The antibody Fv in this example covers a surface of a bacterial DUF3764 domain-containing protein where helices lie beside strands. The helices present a mix of charged and nonpolar side chains, while the strands are largely nonpolar.

Target sequence: MFVKGTITLSKGFETWKNMVSANETKMRKIGFRIVYAGTAVGDDSQLTVIMQFDSPQALEEFKNDAELTRERIEAGVNMETAVMTPMTDLSITNVPS

Starting design: VH: EVKLLESGPGLVQPSQTLSLTCTVSGFSLNIYEVSWVRQPPGKGLEWIAAISWFGRKKYNSALKSRLSINRDTSKSQVFLKMNSLQTEDTAIYFCTRSLWFNQKTYWGPGTMVTVSS VL: DIQMTQSPPSLSASLGDKVTITCQASQDIDIMLAWYQQKPGKAPRQLIRYASLLSLGTPSRFSGSGSGRDFSFSISNVASEDIASYYCLQYRSGYTFGAGTKLEIK

Here is the predicted structure of the unmutated complex.
């Protein structure tokens, strides 16, 4: 299942990316992956992310994982700005192949 | 504009079933979680139940045997039923958009329910 | 279920004072704690989330700290509009409010 997130970063994309890389084992344990993440051209604070969760339970575990939440805050994620939108499974990627 | 509005019977008798409706606007039930919280007169807040954006139900364990939460996403409504009412169930009942995906919680104004013979 | 022990049950303060309210969780909840203000006859308003992050519109004189099981909430420079009841809420597993703290201004 796909979830779109839009988030303001206070410490830029590189700091956020390093946090993601440090947490790949946790992401596998929870059961999700990032299929896209990037910031707006000219604005390194405006992050868009597309996540894919193995199940609704994995999404609940992501929401409730306190260690990952603390690390996201420390990496500059402004939680006040986070908008998370569940997306349909009827989707395309990597077109054309 | 985010709004939540509770409606209910006001006065009910002991042993009856309470039925409450929360009508929401300005957001989708398919994205946000809605909770019910009650407050007896002069007392603190007590979380009762929640229904998630994908329909998962959570209940306060002390009350679970008497509770049922449901929703109609097409009507933007969340429903709470509470069986076997007692006078201790007298409270203001709020519906609220819960702490989900780090969103701000919005609250309705509450509806008073008095359980009295 | 996670229990929340909030203290004190009431406080009396003078304008300009600093006051502190505490909550203790029965289990480790990390930073999954919020603070709410409720004025008489009104719905609660969230002031703080994740133990220390001010919610939008919360004046900077409000603060929170803590992690694990022990949390505190402080109001510096108490003002008359701060007359309210204050509640912590854990949201690590289910939801549990503290019993509340009533703040009165002398």
């Amino acid at each position: 299942m796909f979830v779109k997130g839009t988030i303001t970063l206070s410490k830029g994309f590189e700091t956020w990316k390093n946090m993601v890389s440090a947490n790949e084992t946790k992401m596998r344990k929870i059961g999700f992956r990032i299929v896209y993440a990037g910031t707006a051209v000219g604005d390194d604070s405006q992050l868009t992310v597309i996540m894919q969760f193995d199940s609704p339970q994995a999404l609940e575990e992501f929401k409730n994982d306190a260690e990952l939440t603390r690390e996201r805050i420390e990496a500059g994620v402004n939680m006040e700005t986070a908008v998370m939108t569940p997306m349909t499974d009827l989707s395309i990627t990597n077109v054309p192949s | 504009e985010v709004k939540l509005l509770e409606s209910g019977p006001g006065l009910v008798q002991p042993s009856q079933t309470l039925s409450l409706t929360c009508t929401v606007s300005g957001f989708s039930l398919n994205i946000y979680e809605v909770s019910w919280v009650r407050q007896p007169p002069g007392k603190g807040l007590e979380w009762i139940a929640a229904i998630s954006w994908f329909g998962r139900k959570k209940y306060n364990s002390a009350l679970k045997s008497r509770l049922s939460i449901n929703r109609d996403t097409s009507k933007s409504q969340v429903f709470l039923k509470m069986n076997s009412l007692q006078t201790e169930d007298t409270a203001i009942y709020f519906c609220t958009r819960s702490l989900w995906f780090n969103q701000k919680t919005y609250w309705g104004p509450g509806t008073m329910v008095t359980v009295s013979s | 279920d996670i229990q929340m022990t909030q203290s004190p049950p009431s406080l009396s303060a003078s304008l300009g004072d600093k006051v502190t309210i505490t909550c203790q969780a029965s289990q480790d909840i990390d930073i999954m704690l919020a603070w709410y203000q409720q004025k008489p006859g009104k719905a609660p308003r969230q002031l703080i989330r994740y133990a220390s992050l001010l919610s939008l519109g919360t004046p900077s004189r409000f603060s929170g700290s803590g992690s694990g099981r022990d949390f505190s909430f402080s109001i510096s420079n108490v003002a008359s509009e701060d007359i309210a009841s204050y509640y912590c809420l854990q949201y690590r597993s289910g939801y549990t409010f503290g019993a509340g703290t009533k703040l009165e201004i002398k």

All structures and binding changes described here are computed predictions, not experimental observations. Binder residues are marked HC (heavy chain) or LC (light chain) and numbered sequentially along each chain; unmarked residues belong to the target. Each variant is built on, and compared with, the best design so far, called the template.

The first change, HC S52K, replaces a CDR-H2 serine that has no lasting contact with the target. Computed binding stays about level, and the template is kept. The lysine forms a salt bridge with Glu60 but also lies near Lys63, so repulsion may offset the attraction.

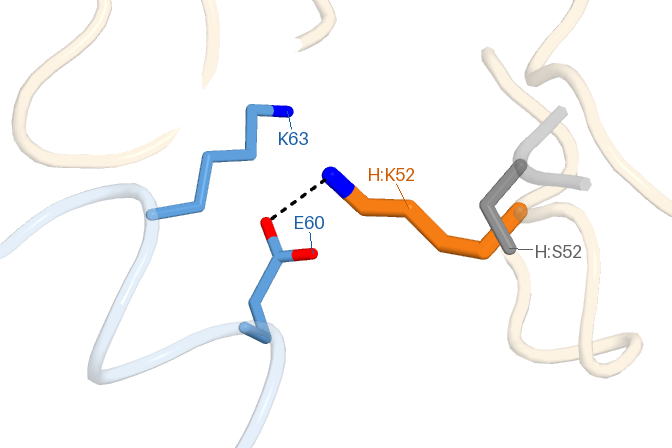
HC S52K beside Glu60 and Lys63, with the old side chain gray, the new one orange and target residues blue. Here and below, any dashes link polar atoms that lie close in one sampled model; only those that persist from model to model count as bonds in the text.

The next variant combines HC N30D, HC W100Y and LC D30L. HC Asn30 grazes Pro86, HC Trp100 lies against Glu60 and Lys63, and LC Asp30 touches Ala66 and pairs with Arg70. Computed binding falls sharply, and the changes are dropped. No reliable bound structure emerges, and the loss cannot be assigned to any one change.

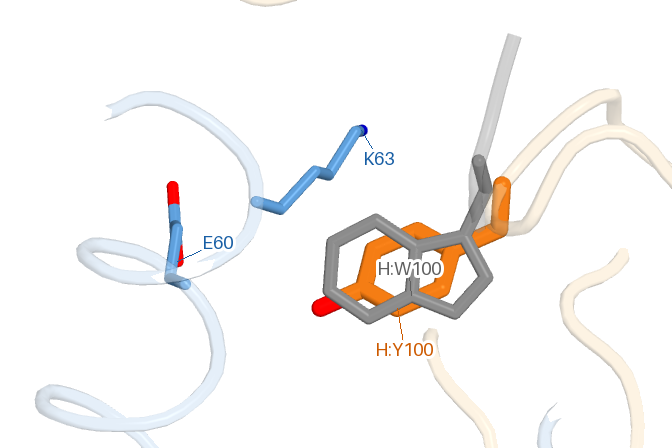
HC W100Y with Glu60 and Lys63.

HC F54M exchanges a CDR-H2 ring that rests on Pro56 and Glu60 for a flexible chain. This is a poorer predicted binder, so the phenylalanine stays. Its position on the target is uncertain, but a flat ring plausibly covers the proline better than methionine can.

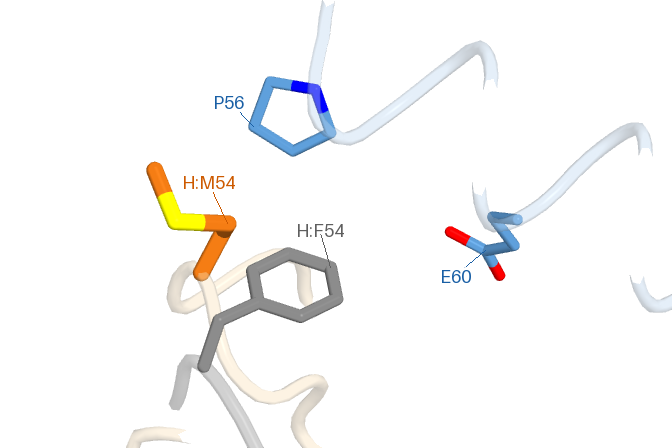
HC F54M with Pro56 and Glu60.

In CDR-H3, HC F101A removes a ring that contacts Leu59 and Met84. Computed binding goes up, and this variant becomes the template. The alanine makes no steady contact, but HC Trp53 now reaches Pro56 and hydrogen bonds to Glu60. Removing bulk may let the neighboring loops settle more favorably.

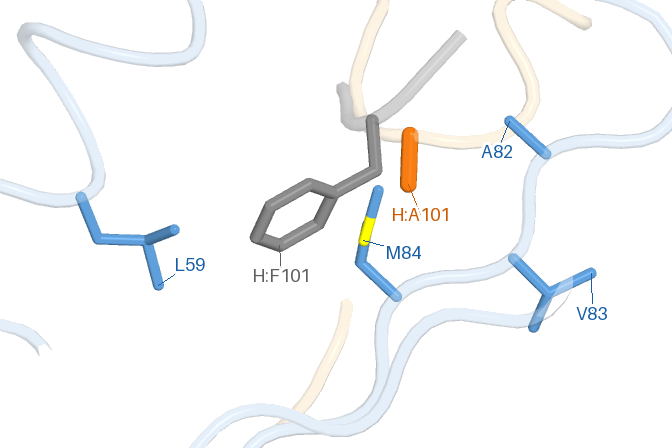
HC F101A with Leu59, Ala82, Val83 and Met84.

HC Y32S, HC F54Y and HC R56L come together. HC Tyr32 has no regular target contact, HC Phe54 lies on Pro56 and Glu60, and HC Arg56 brushes Gln57. Predicted binding hardly moves, leaving the template in place. HC Tyr54 covers Met1, Pro56 and Leu59, and HC Leu56 meets Glu60, but HC Trp53 loses its contacts with Met1, Pro56 and Glu60. These gains and losses may balance.

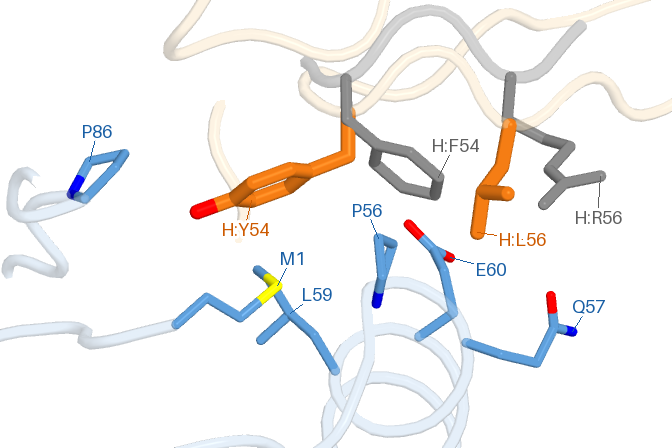
HC F54Y and HC R56L with Met1, Pro56, Gln57, Leu59 and Glu60.

HC E33Q neutralizes an acid close to the like-charged Glu60, while LC Y50M replaces a CDR-L2 ring lying across Thr69, Ile73 and Met79. The result is a much poorer predicted binder and is set aside. It has no dependable placement on the target. Losing the ring's broad contact is a plausible cause, though the two effects cannot be separated.

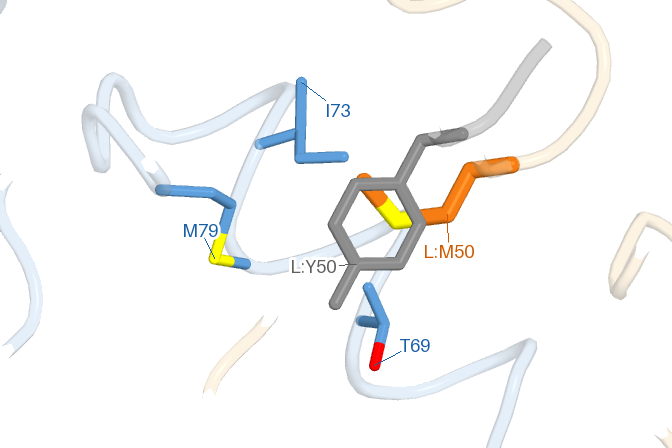
LC Y50M with Thr69, Ile73 and Met79.

LC I31F and LC S55W enlarge two side chains, one against Arg70 and the other just touching Glu80. Computed binding goes down steeply, and neither is retained. Either ring might crowd the interface, but without a trustworthy model of the complex this remains a guess.

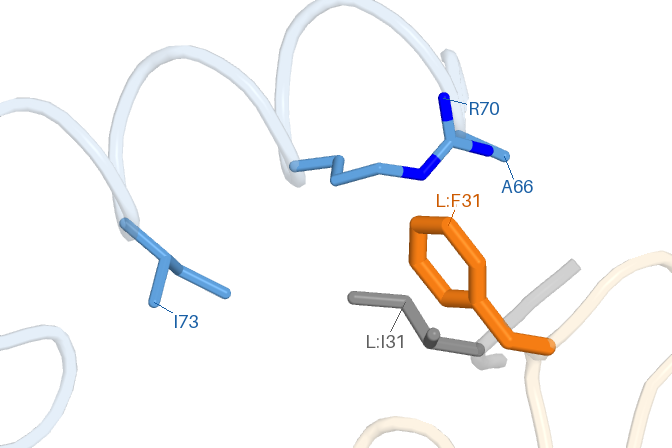
LC I31F with Ala66, Arg70 and Ile73.

The following variant carries HC W100L, HC A101V and LC L53Y. In the template, HC Trp100 contacts Lys63, HC Ala101 has no steady partner, and LC Leu53 touches Ile73. Again the predicted binder is far poorer, and the template stands. The binding geometry is unresolved; a lost ring at HC position 100 or added bulk at either other site could be responsible.

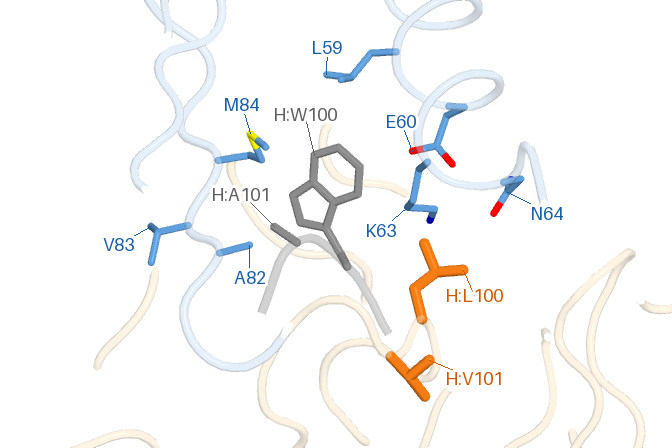
HC W100L and HC A101V, laid onto the earlier design's pose, with Leu59, Glu60, Lys63, Val83 and Met84.

HC L29R alters a CDR-H1 residue with no stable target contact. It is joined by LC D30N, at the aspartate that touches Ala66 and pairs with Arg70, and LC S55T, at the fringe of Glu80. Computed binding rises, and all three enter the template. The backbone of HC Arg29 hydrogen bonds to Thr85, while HC Asn30 meets Val83 and bonds to the backbone of Ala82 and Met84. This hold on the strand may outweigh the lost Arg70 salt bridge and several lost HC Trp53 contacts, although no single change can be credited.

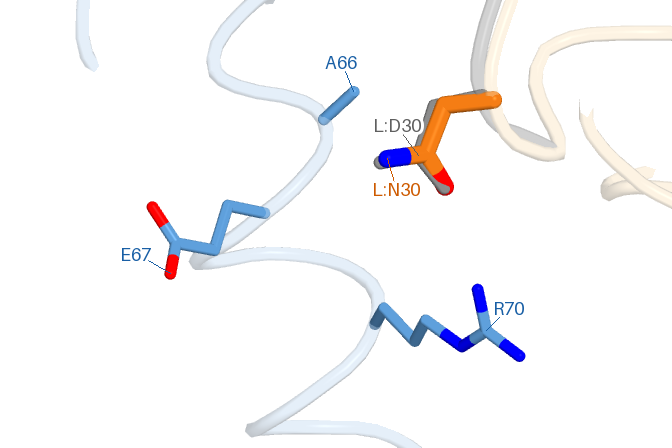
LC D30N with Ala66, Glu67 and Arg70.

HC E33Y puts a neutral ring in place of the acid near Glu60. Predicted binding is essentially unchanged, so the glutamate remains. The tyrosine lies against Lys63 and HC Arg56 pairs with Glu60, but CDR-H1 gives up its hydrogen bonds to the backbone of Ala82 and Met84, which may cancel the benefit.

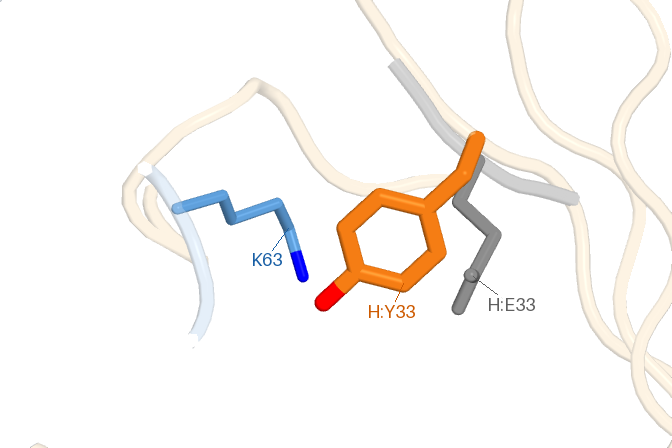
HC E33Y with Lys63.

HC W100Y now appears alone, replacing a tryptophan that in this template contacts Leu59, Phe62, Lys63 and Met84. The variant is a far better predicted binder and becomes the template. The tyrosine lies along Leu59, Glu60 and Lys63 and hydrogen bonds to Glu60, while HC Ala101 reaches Val83. A smaller ring with a hydroxyl appears to suit this partly charged helix. The same change was part of an earlier steep loss, so its companions or the older template probably explain that result.

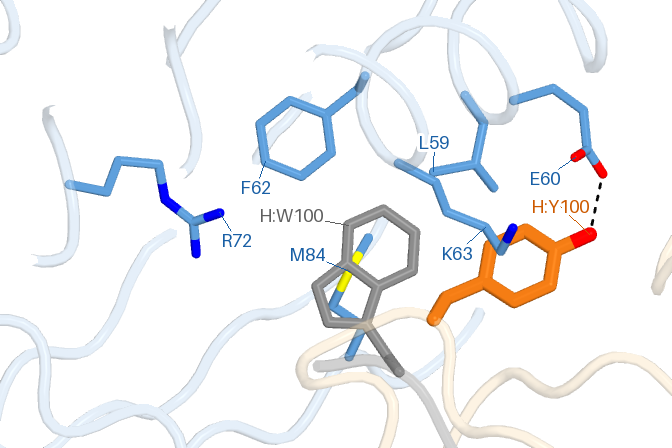
HC W100Y with Leu59, Glu60, Phe62, Lys63 and Met84.

LC L54Y changes a leucine that only skims Glu80. Computed binding holds steady, and the change is not adopted. The tyrosine is just as peripheral, which probably explains why it matters so little.

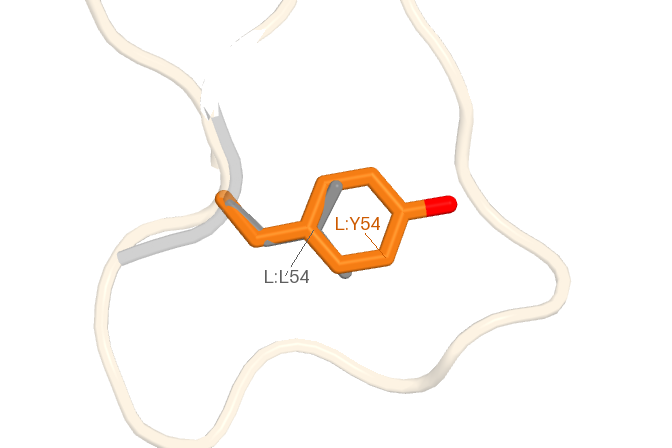
LC L54Y, with no target residue close enough to be drawn.

HC N30E replaces the asparagine that touches Val83 and bonds to the Met84 backbone, and HC R56L replaces an arginine now without a steady contact. Computed binding goes up, and both are carried forward. HC Glu30 keeps the Val83 contact, HC Leu56 rests on Glu60, HC Ile31 gains Leu59 and Thr85, and HC Lys58 forms a salt bridge with Glu60. Closer packing may account for the gain, which belongs to the pair.

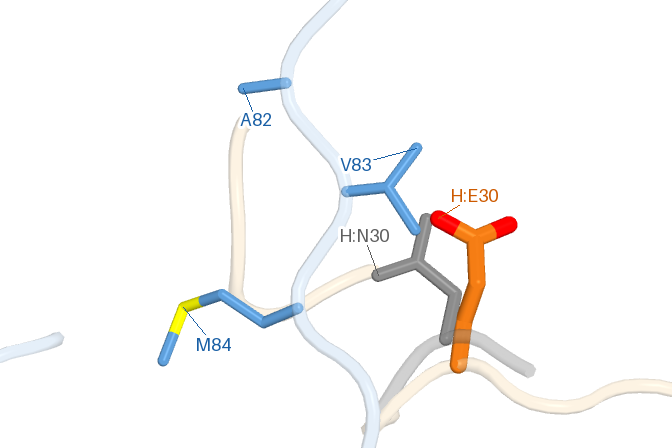
HC N30E with Ala82, Val83 and Met84.

Next come HC N102K, LC N30Y and LC L56N. HC Asn102 touches Met79 and hydrogen bonds to its backbone, LC Asn30 contacts Ala66, and LC Leu56 lies against Glu80. Computed binding drops a long way, and the template is unchanged. LC Tyr30 reaches Thr69 and Arg70, but HC Lys102 only grazes Glu80 and LC Asn56 loses its contact. The missing Met79 bond and reduced packing by HC Tyr100 and HC Ala101 suggest that CDR-H3 is unseated.

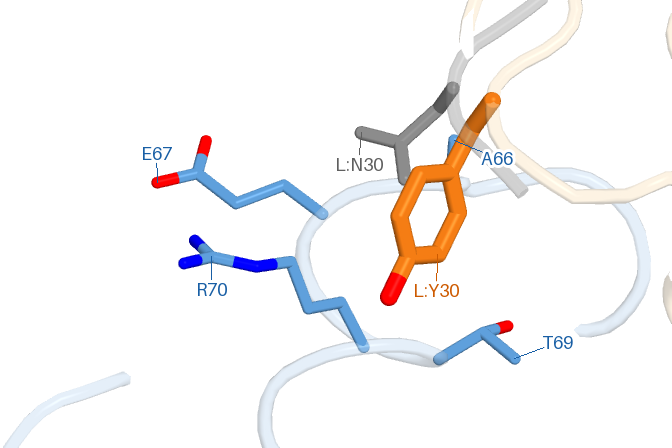
LC N30Y with Ala66, Glu67, Thr69 and Arg70.

HC F54N, HC A101W and LC Y50N alter three packing sites. HC Phe54 covers Met1, Pro56 and Leu59; HC Ala101 sits against Ala82, Val83 and Met84; and LC Tyr50 spans Thr69, Ile73 and Met79. This much poorer predicted binder is discarded. HC Asn54 retains only Pro56 and LC Asn50 only Ile73. HC Trp101 reaches Phe62, Met79 and Met84, but HC Ile31 loses Leu59 and Thr85. Both the lost rings and the added bulk may contribute.

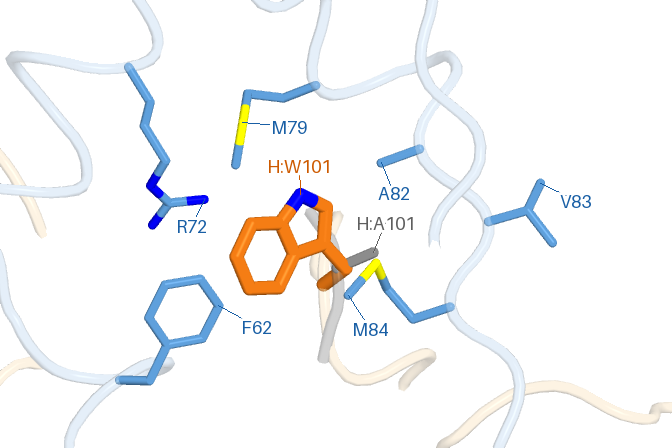
HC A101W with Phe62, Met79, Ala82, Val83 and Met84.

HC S52R replaces a serine that now lightly touches Glu60. Computed binding goes down markedly, so the serine stays. Like the earlier lysine, the arginine pairs with Glu60 while approaching Lys63, and here LC Tyr95 also loses its hydrogen bond to Lys63. Charge alone does not explain the different outcomes; the larger group may fit poorly in a template that now surrounds Glu60 more closely.

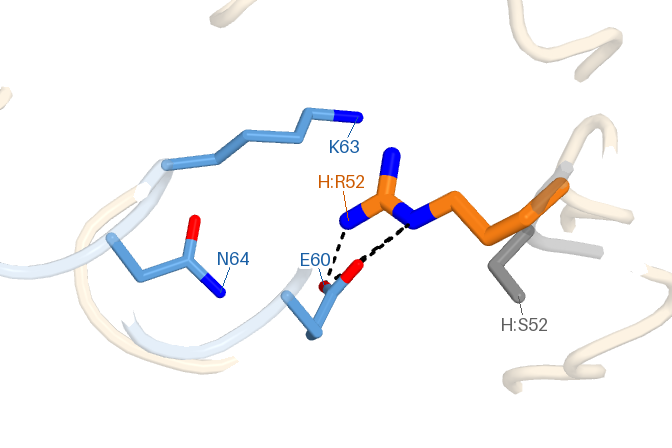
HC S52R with Glu60, Lys63 and Asn64.

The best design overall is the template completed by HC N30E and HC R56L. It also carries HC L29R, HC W100Y, HC F101A, LC D30N and LC S55T. It is a far better predicted binder than the starting design, and its interface is modelled with confidence.

Final design: VH: EVKLLESGPGLVQPSQTLSLTCTVSGFSREIYEVSWVRQPPGKGLEWIAAISWFGLKKYNSALKSRLSINRDTSKSQVFLKMNSLQTEDTAIYFCTRSLYANQKTYWGPGTMVTVSS VL: DIQMTQSPPSLSASLGDKVTITCQASQDINIMLAWYQQKPGKAPRQLIRYASLLTLGTPSRFSGSGSGRDFSFSISNVASEDIASYYCLQYRSGYTFGAGTKLEIK

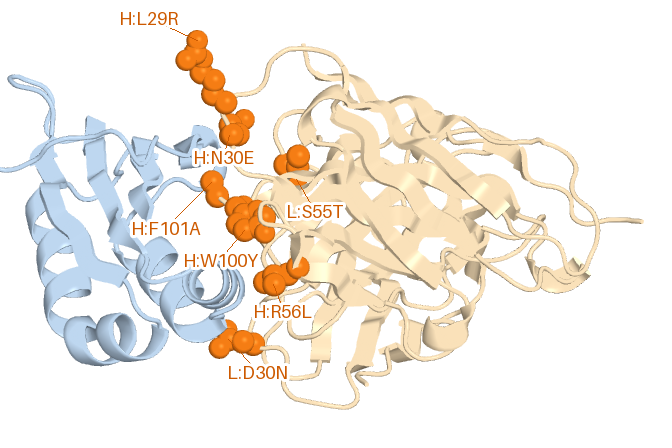
The final complex, with the target pale blue, the binder pale orange and side chains that differ from the start as orange spheres.

For this target, the predictions favor tyrosine at HC position 100, where it packs along Leu59, Glu60 and Lys63 and hydrogen bonds to Glu60, followed by a small residue at HC position 101 against Ala82, Val83 and Met84. These are the two preferences supported by single changes that raise computed binding. They also favor an aromatic ring at HC position 54 over Met1, Pro56 and Leu59, and the final model has nonpolar HC Ile31 lying along the strand from Met84 to Pro86.

With less direct evidence, they favor keeping LC Tyr50 across Thr69, Ile73 and Met79, and HC Asn102 bonded to the Met79 backbone. Glu80 is met by the positive charges of LC Arg49 and HC Lys104, whereas a salt bridge to Arg70 appears dispensable. The changes to avoid are bulk at HC position 101, loss of the rings at HC position 54 or LC position 50, and a long positive side chain at HC position 52, where reaching Glu60 also means approaching Lys63.